Engineer: The target is a bacterial methylenetetrahydrofolate reductase: MGASVTPFYDPVELQIIKMQKKIKAGAKFFQTQAVYDPQILKNFKQKTEEHHIQTKILAGIIPLKSPGMANYMNKNVPGIHVPEEIIERLRKAQDKQKEGLKIAAELIQQIKEQNLADGVHIMAIGAEENVPLLLDLSNL

The starting minibinder is: GKFSAILKDKNGTVLFEDKHDSDPSEFLKEIKKVKSLSPEDKEFLEEAFKTYEDEGTVVIIWLLGNTAVVYIQFIR

A model of the two together, with the target as the first chain:
Amino acid sequence: MGASVTPFYDPVELQIIKMQKKIKAGAKFFQTQAVYDPQILKNFKQKTEEHHIQTKILAGIIPLKSPGMANYMNKNVPGIHVPEEIIERLRKAQDKQKEGLKIAAELIQQIKEQNLADGVHIMAIGAEENVPLLLDLSNL
Amino acid sequence: GKFSAILKDKNGTVLFEDKHDSDPSEFLKEIKKVKSLSPEDKEFLEEAFKTYEDEGTVVIIWLLGNTAVVYIQFIR
Repeated sequence: MGASVTPFYDPVELQIIKMQKKIKAGAKFFQTQAVYDPQILKNFKQKTEEHHIQTKILAGIIPLKSPGMANYMNKNVPGIHVPEEIIERLRKAQDKQKEGLKIAAELIQQIKEQNLADGVHIMAIGAEENVPLLLDLSNL
Repeated sequence: GKFSAILKDKNGTVLFEDKHDSDPSEFLKEIKKVKSLSPEDKEFLEEAFKTYEDEGTVVIIWLLGNTAVVYIQFIR
């Protein structure tokens, strides 16, 4: 059984307590809310190690289709924070959907290279045809 | 198709691949045969499969001993 956790929430110690309770209740792995800043996930992983939590973590990835989508999620989806520099990158891009895929691929690579999670779960909401390109861009 | 999976080792060698709409139980059988996966890692893969099987989620797992990458696509 998998359980959810939200690394962006502050203080992160409340998420650690949630994880400990769910592990005792039988959770076998955790999935995170979508992350757009690897530093958030890095800090979260450090806290799990400090508390001796031994579990698998799948980092959430939602490819961004537009700056409008990013702004909508920042306003309406709890636990998601898309940094302004990513939103501006999308505004400047000629092909915004492709740029969103590049951003997601870069995040996946950073998470893998820095060992910030055991993998990812990708929510390609209504855009399945983009998954092969995302995998190619991610070198997977 | 409703199910696709690729299992690779850390060098990129494909250990198992199914890119067609096939029986998901074959993926679970192949996981059990992989010598480099600990019982804990096999359990993790099985639980992830159960969690995402009906969601249409792509799951990529890259750090399981000497076996690096699992791509799972569930399409409803």

Where do they meet?

Analyst: The binder's second helix lies against target Lys28, Phe29 and Leu58, while its third strand pairs with the target backbone from Asp118 to Ile122. Every structure and binding effect here is computed rather than measured.

Engineer: Is the W62I variant a stronger binder than the starting sequence?

Analyst: No, it is predicted to be weaker. Binder Trp62 nestles among target Ile108, Ile111, Lys112 and Val120 and hydrogen-bonds to the Ala117 and Asp118 backbones. Isoleucine only grazes the target, and the pose shifts, probably because a large anchor is gone.

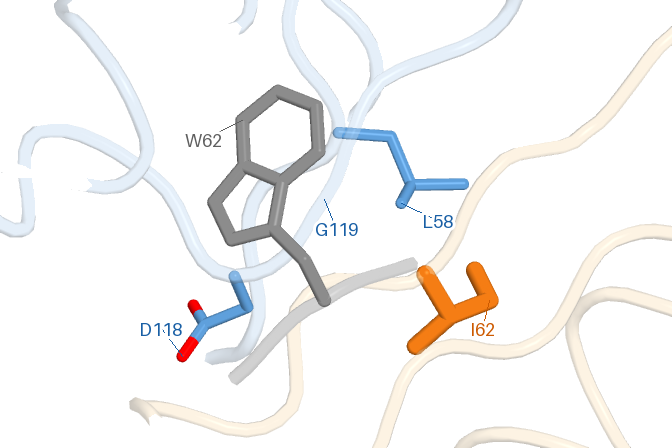
W62I near target Leu58, Asp118 and Gly119, with the old side chain gray, the new orange and target residues blue. Only one of the repeated predictions is pictured each time, with dashes for its possible hydrogen bonds; the discussion ignores those that don't recur across predictions.

Engineer: Give me a call on Y52T, L63I and Y71M: keep, cut, or indifferent?

Analyst: Cut; predicted binding worsens. Binder Tyr52 touches target Phe29, Gln31, Leu58 and His121, and Tyr71 covers Val131 and Leu135. Neither replacement holds a contact, and position 63 has none either way. Losing the rings is the likely cost.

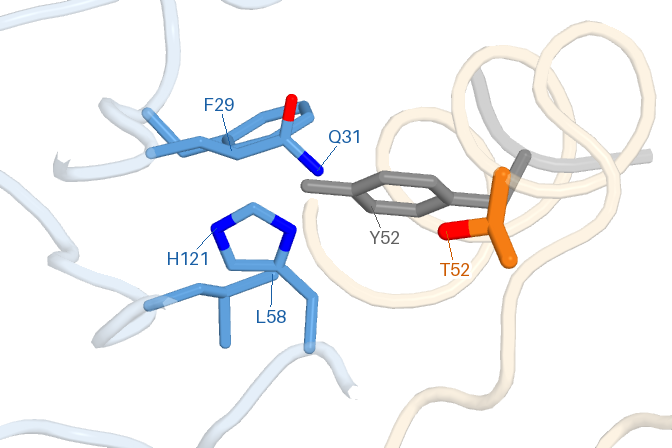
Y52T beside target Phe29, Gln31, Leu58 and His121.

Engineer: Before I order S22N, W62L and L63F, do they hurt binding?

Analyst: No, they are predicted to help, and join the parent sequence. The binder strand slips by one residue: Phe63 takes over the site by target Ile111, Lys112 and Asp118, Leu62 meets target Leu58, and binder Val59 pairs with Ile122. Position 22 stays clear. A substitute aromatic anchor plausibly explains the gain, though no edit is isolated.

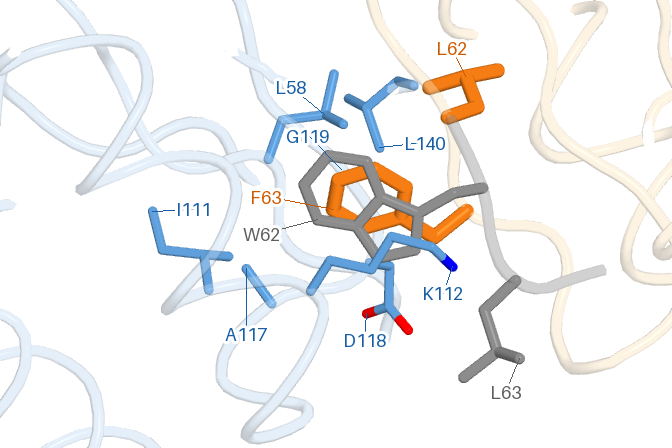
W62L and L63F near target Leu58, Ile111, Lys112 and Asp118.

Engineer: Is V58N stronger than this new parent sequence?

Analyst: Yes, stronger in the prediction, so it stays. In the helix-and-strand fold, binder Val58 now only skims the target. Asparagine pairs with the target Ile122 backbone and hydrogen-bonds to Glu128 and the Ala124 backbone, suggesting that this strand end suits a polar group.

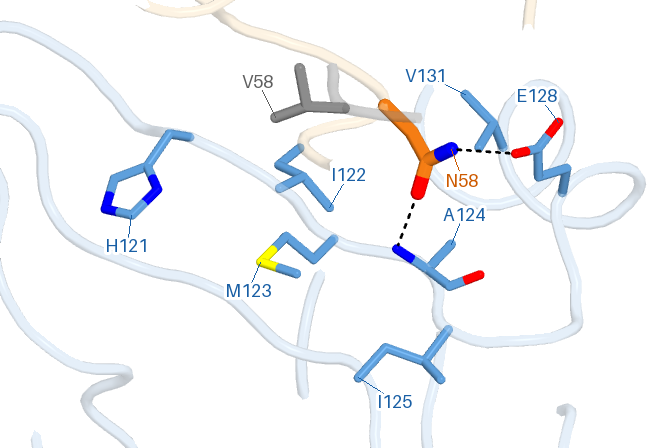
V58N beside target Ile122, Ala124 and Glu128.

Engineer: What is your call on E55Q with V59A?

Analyst: Keep both; computed binding improves. Binder loop position 55 brushes target Gln31 either way. Ala59 retains the Ile122 pairing and gives up Val131, which binder Asn58 picks up. Binder Ile61 gains target Ile108, and Phe63 gains Leu140. The smaller residue may let the strand settle, but the credit is shared.

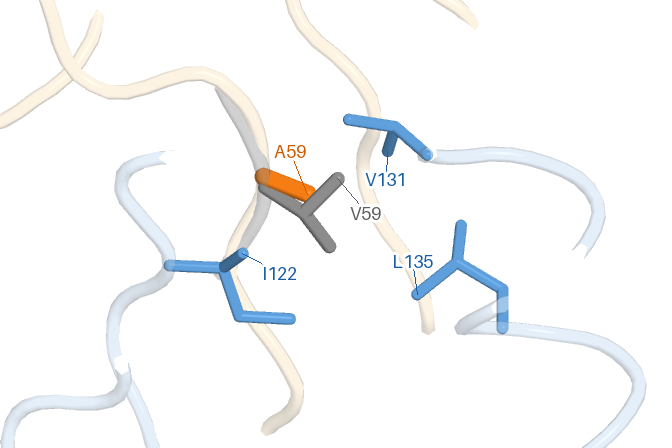
V59A near target Ile122, Val131 and Leu135.

Engineer: Does D21K hurt binding?

Analyst: No, it is predicted to be essentially neutral, and the parent sequence stands. Neither charge at this binder loop position engages the target.

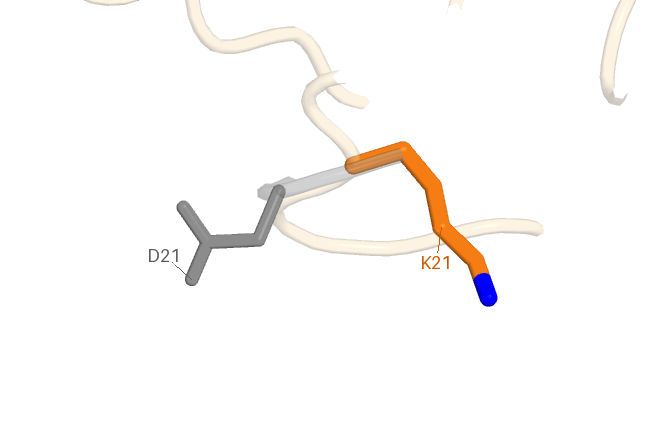
D21K, with no target residue close enough to draw.

Engineer: Does A59V with F63S make a stronger binder?

Analyst: No, a far weaker one by prediction. Binder Val59 keeps alanine's contacts. Ser63 retains the backbone bond to target Asp118 but loses Ile111, Lys112, Gly119 and Leu140, and binder Ile61 loses hydrophobic contacts too. Removing the ring probably dominates.

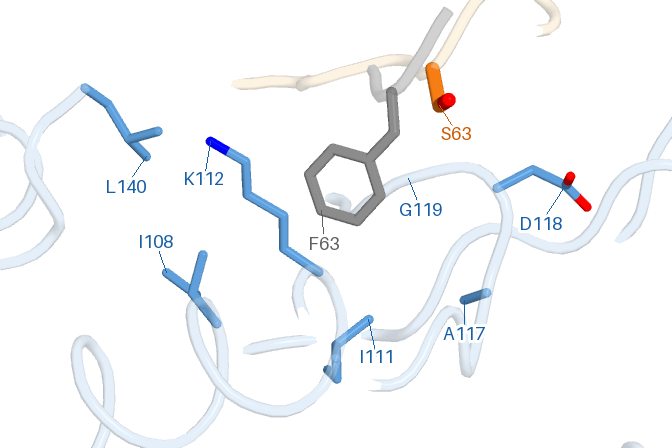
F63S near target Ile111, Lys112, Asp118 and Leu140.

Engineer: Keep or cut G1M, V14I and E47S?

Analyst: Indifferent; modelled binding is flat, so they are left out. Binder positions 1 and 14 make no lasting contact. Ser47 still touches target Phe29 but lacks glutamate's Lys28 contact and its bond to the Met1 backbone, so those appear dispensable.

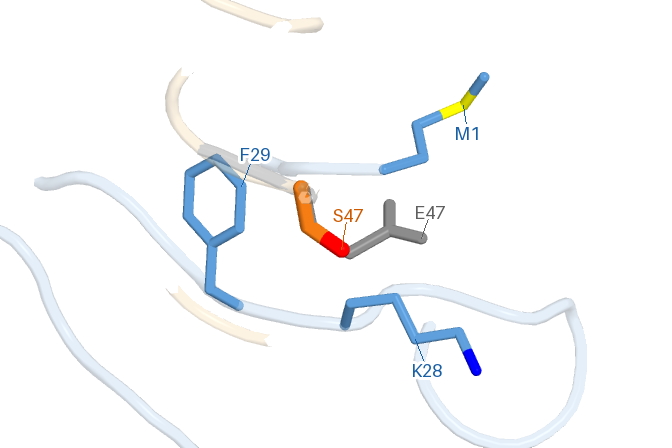
E47S beside target Met1, Lys28 and Phe29.

Engineer: Would ordering N58Q with Q73M cost me binding?

Analyst: Yes, predicted binding suffers. Binder Gln58 preserves asparagine's hydrogen bonds and also touches target Glu128. On the fourth strand, Met73 meets target Val131 and Pro132, just as glutamine does. The contacts don't explain the loss.

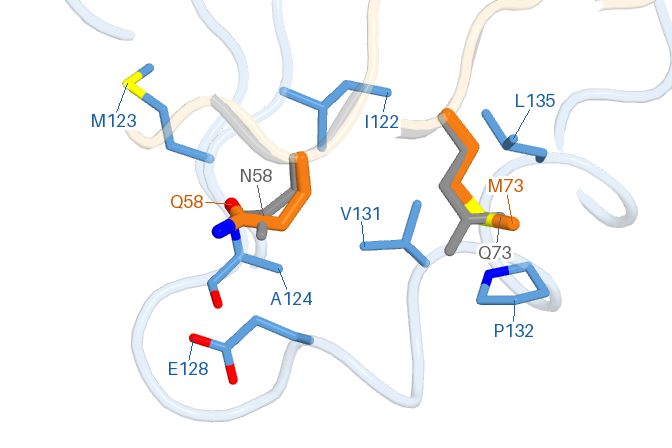
N58Q and Q73M near target Ala124, Glu128, Val131 and Pro132.

Engineer: Is I60L stronger than the parent sequence?

Analyst: No, it is expected to be weaker. Both side chains rest against target His121, though binder Val69 loses target Leu140. Isoleucine branches close to the backbone, which favors strands and may matter here.

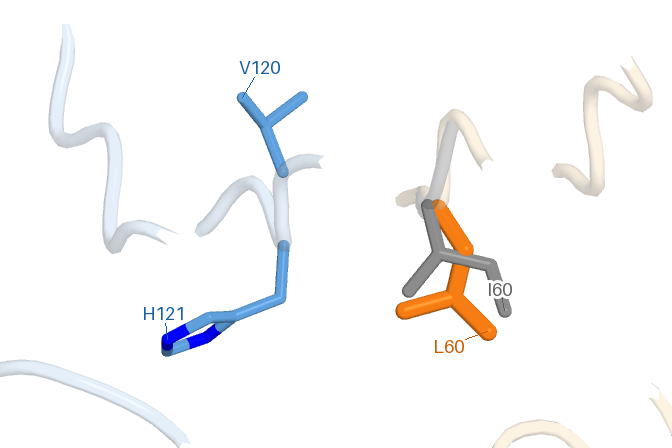
I60L beside target Val120 and His121.

Engineer: And your call on I60M?

Analyst: Cut; computed binding worsens. Methionine only brushes target Val120 and His121, and neighboring binder Ile61 loses Ile122. Like leucine, it lacks that early branch, which fits the same inference.

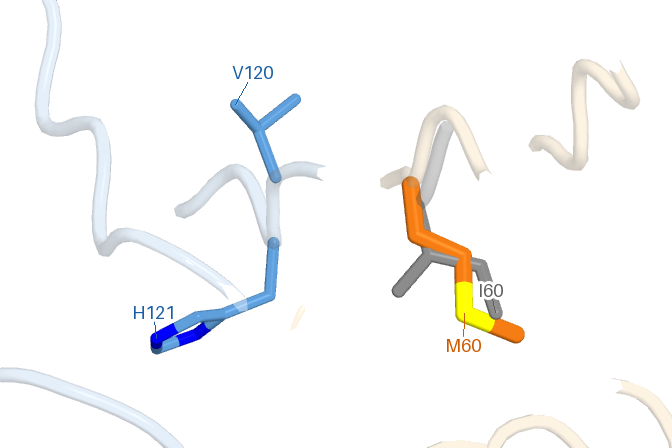
I60M beside target Val120 and His121.

Engineer: Do T51F and L62D hurt binding?

Analyst: Yes, predicted binding suffers badly. On the binder helix, Phe51 adds target Gly2 and Gln31 to threonine's Phe29 contact. Asp62 abandons target Leu58 and sits loosely near Lys56 and Asp118. A charge replacing hydrophobic packing is a plausible cause, but the bulkier Phe51 could contribute.

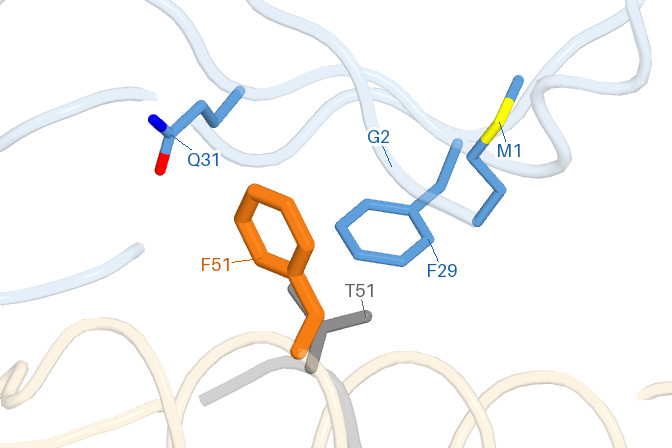
T51F near target Gly2, Phe29 and Gln31.

Engineer: Is the D21K, S38K and Y71K variant stronger?

Analyst: No, equivalent in the prediction, so the parent sequence stays. Binder loop positions 21 and 38 remain out of contact. Lys71 keeps tyrosine's hydrogen bond to the target Leu140 backbone and trades Leu135 packing for Leu140. Binder Ala59 picks up Leu135, perhaps compensating.

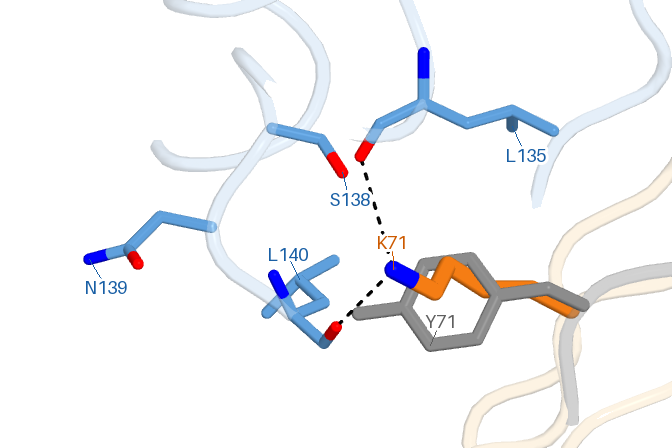
Y71K near target Leu135 and Leu140.

Engineer: Give me a call on E47F with N58I.

Analyst: Cut; modelled binding worsens sharply. Binder Phe47 still touches target Lys28 and Phe29 but loses the Met1 bond, while binder Ala48 loses Phe29. Ile58 contacts target Ala124 without hydrogen-bonding to it. Since serine at 47 also lacks the Met1 bond, ring crowding or the missing polar group at 58 seems the likelier cause.

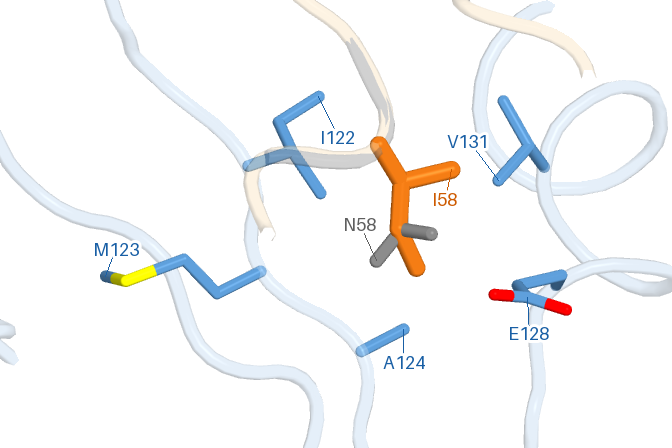
N58I near target Ile122, Ala124, Glu128 and Val131.

Engineer: Before Y52F and N58S go on the order sheet, do they hurt?

Analyst: No, they are predicted to be neutral, and are not adopted. Binder Phe52 keeps tyrosine's packing without its bond to target Gln31, which binder Gln55 now supplies. Ser58 preserves the Ala124 bond and adds one to Glu128. A ring and a short polar group apparently suffice.

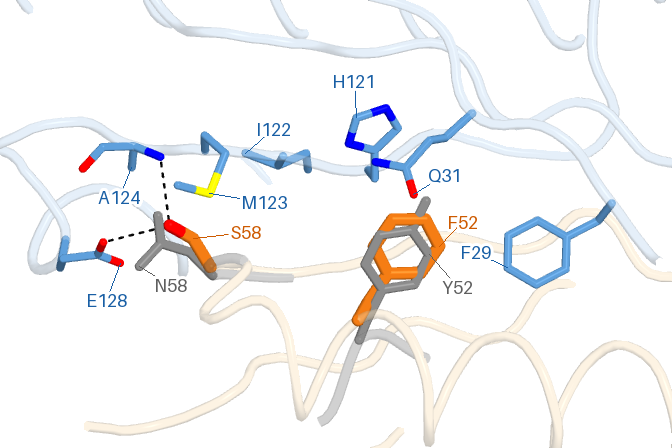
Y52F and N58S near target Phe29, Gln31, Ala124 and Glu128.

Engineer: Does Q55G with N58L bind more strongly?

Analyst: No, more weakly, as computed. Binder Gly55 loses a faint contact with target Gln31. Leu58 touches Ala124, Glu128 and Val131 but, like isoleucine, drops the Ala124 hydrogen bond. That loss or a looser loop could be responsible.

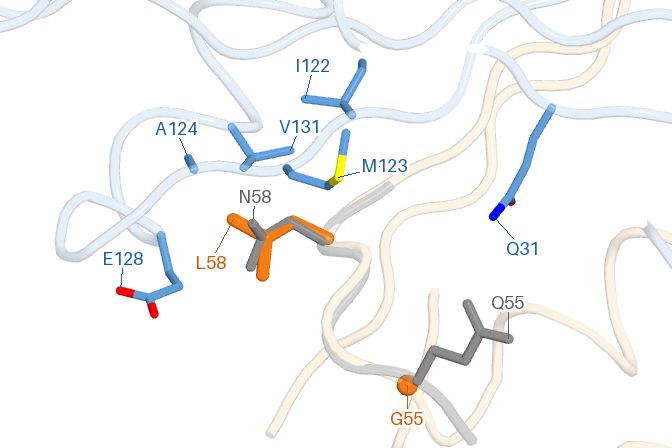
N58L and Q55G near target Gln31, Ala124, Glu128 and Val131.

Engineer: Which design comes out best overall?

Analyst: The one carrying S22N, E55Q, V58N, V59A, W62L and L63F. It is predicted to bind far better than the start, with a confidently modelled interface.

Its sequence is: GKFSAILKDKNGTVLFEDKHDNDPSEFLKEIKKVKSLSPEDKEFLEEAFKTYEDQGTNAIILFLGNTAVVYIQFIR

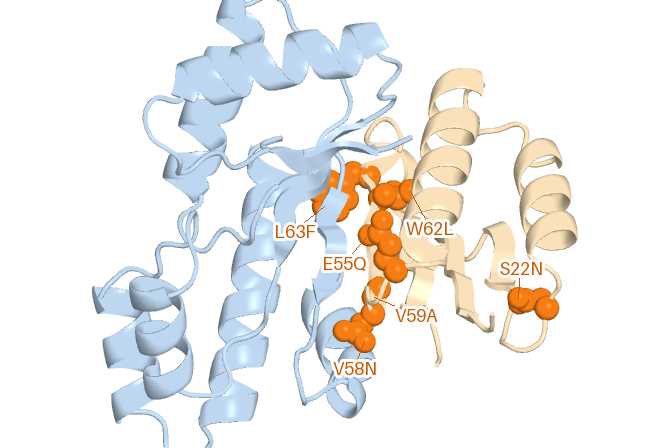
The final complex, with the target pale blue, the binder pale orange and changed side chains as orange spheres.

Engineer: So what does this target want from a binder?

Analyst: The predictions favor a strand paired with target Asp118 through Ile122, anchored by an aromatic side chain near Ile111 and Lys112, here binder Phe63. Along that binder strand, they favor a short polar residue at 58, alanine at 59, isoleucine at 60 over leucine or methionine, and hydrophobic residues at 61 and 62. On the binder helix, Phe44 and a ring at 52 cover target Phe29 and Leu58.

Variants with long or hydrophobic residues at binder position 58, aspartate at 62, or no aromatic anchor are predicted to bind worse, although most of that evidence comes from combined edits. Binder loop positions away from the target appear to offer little.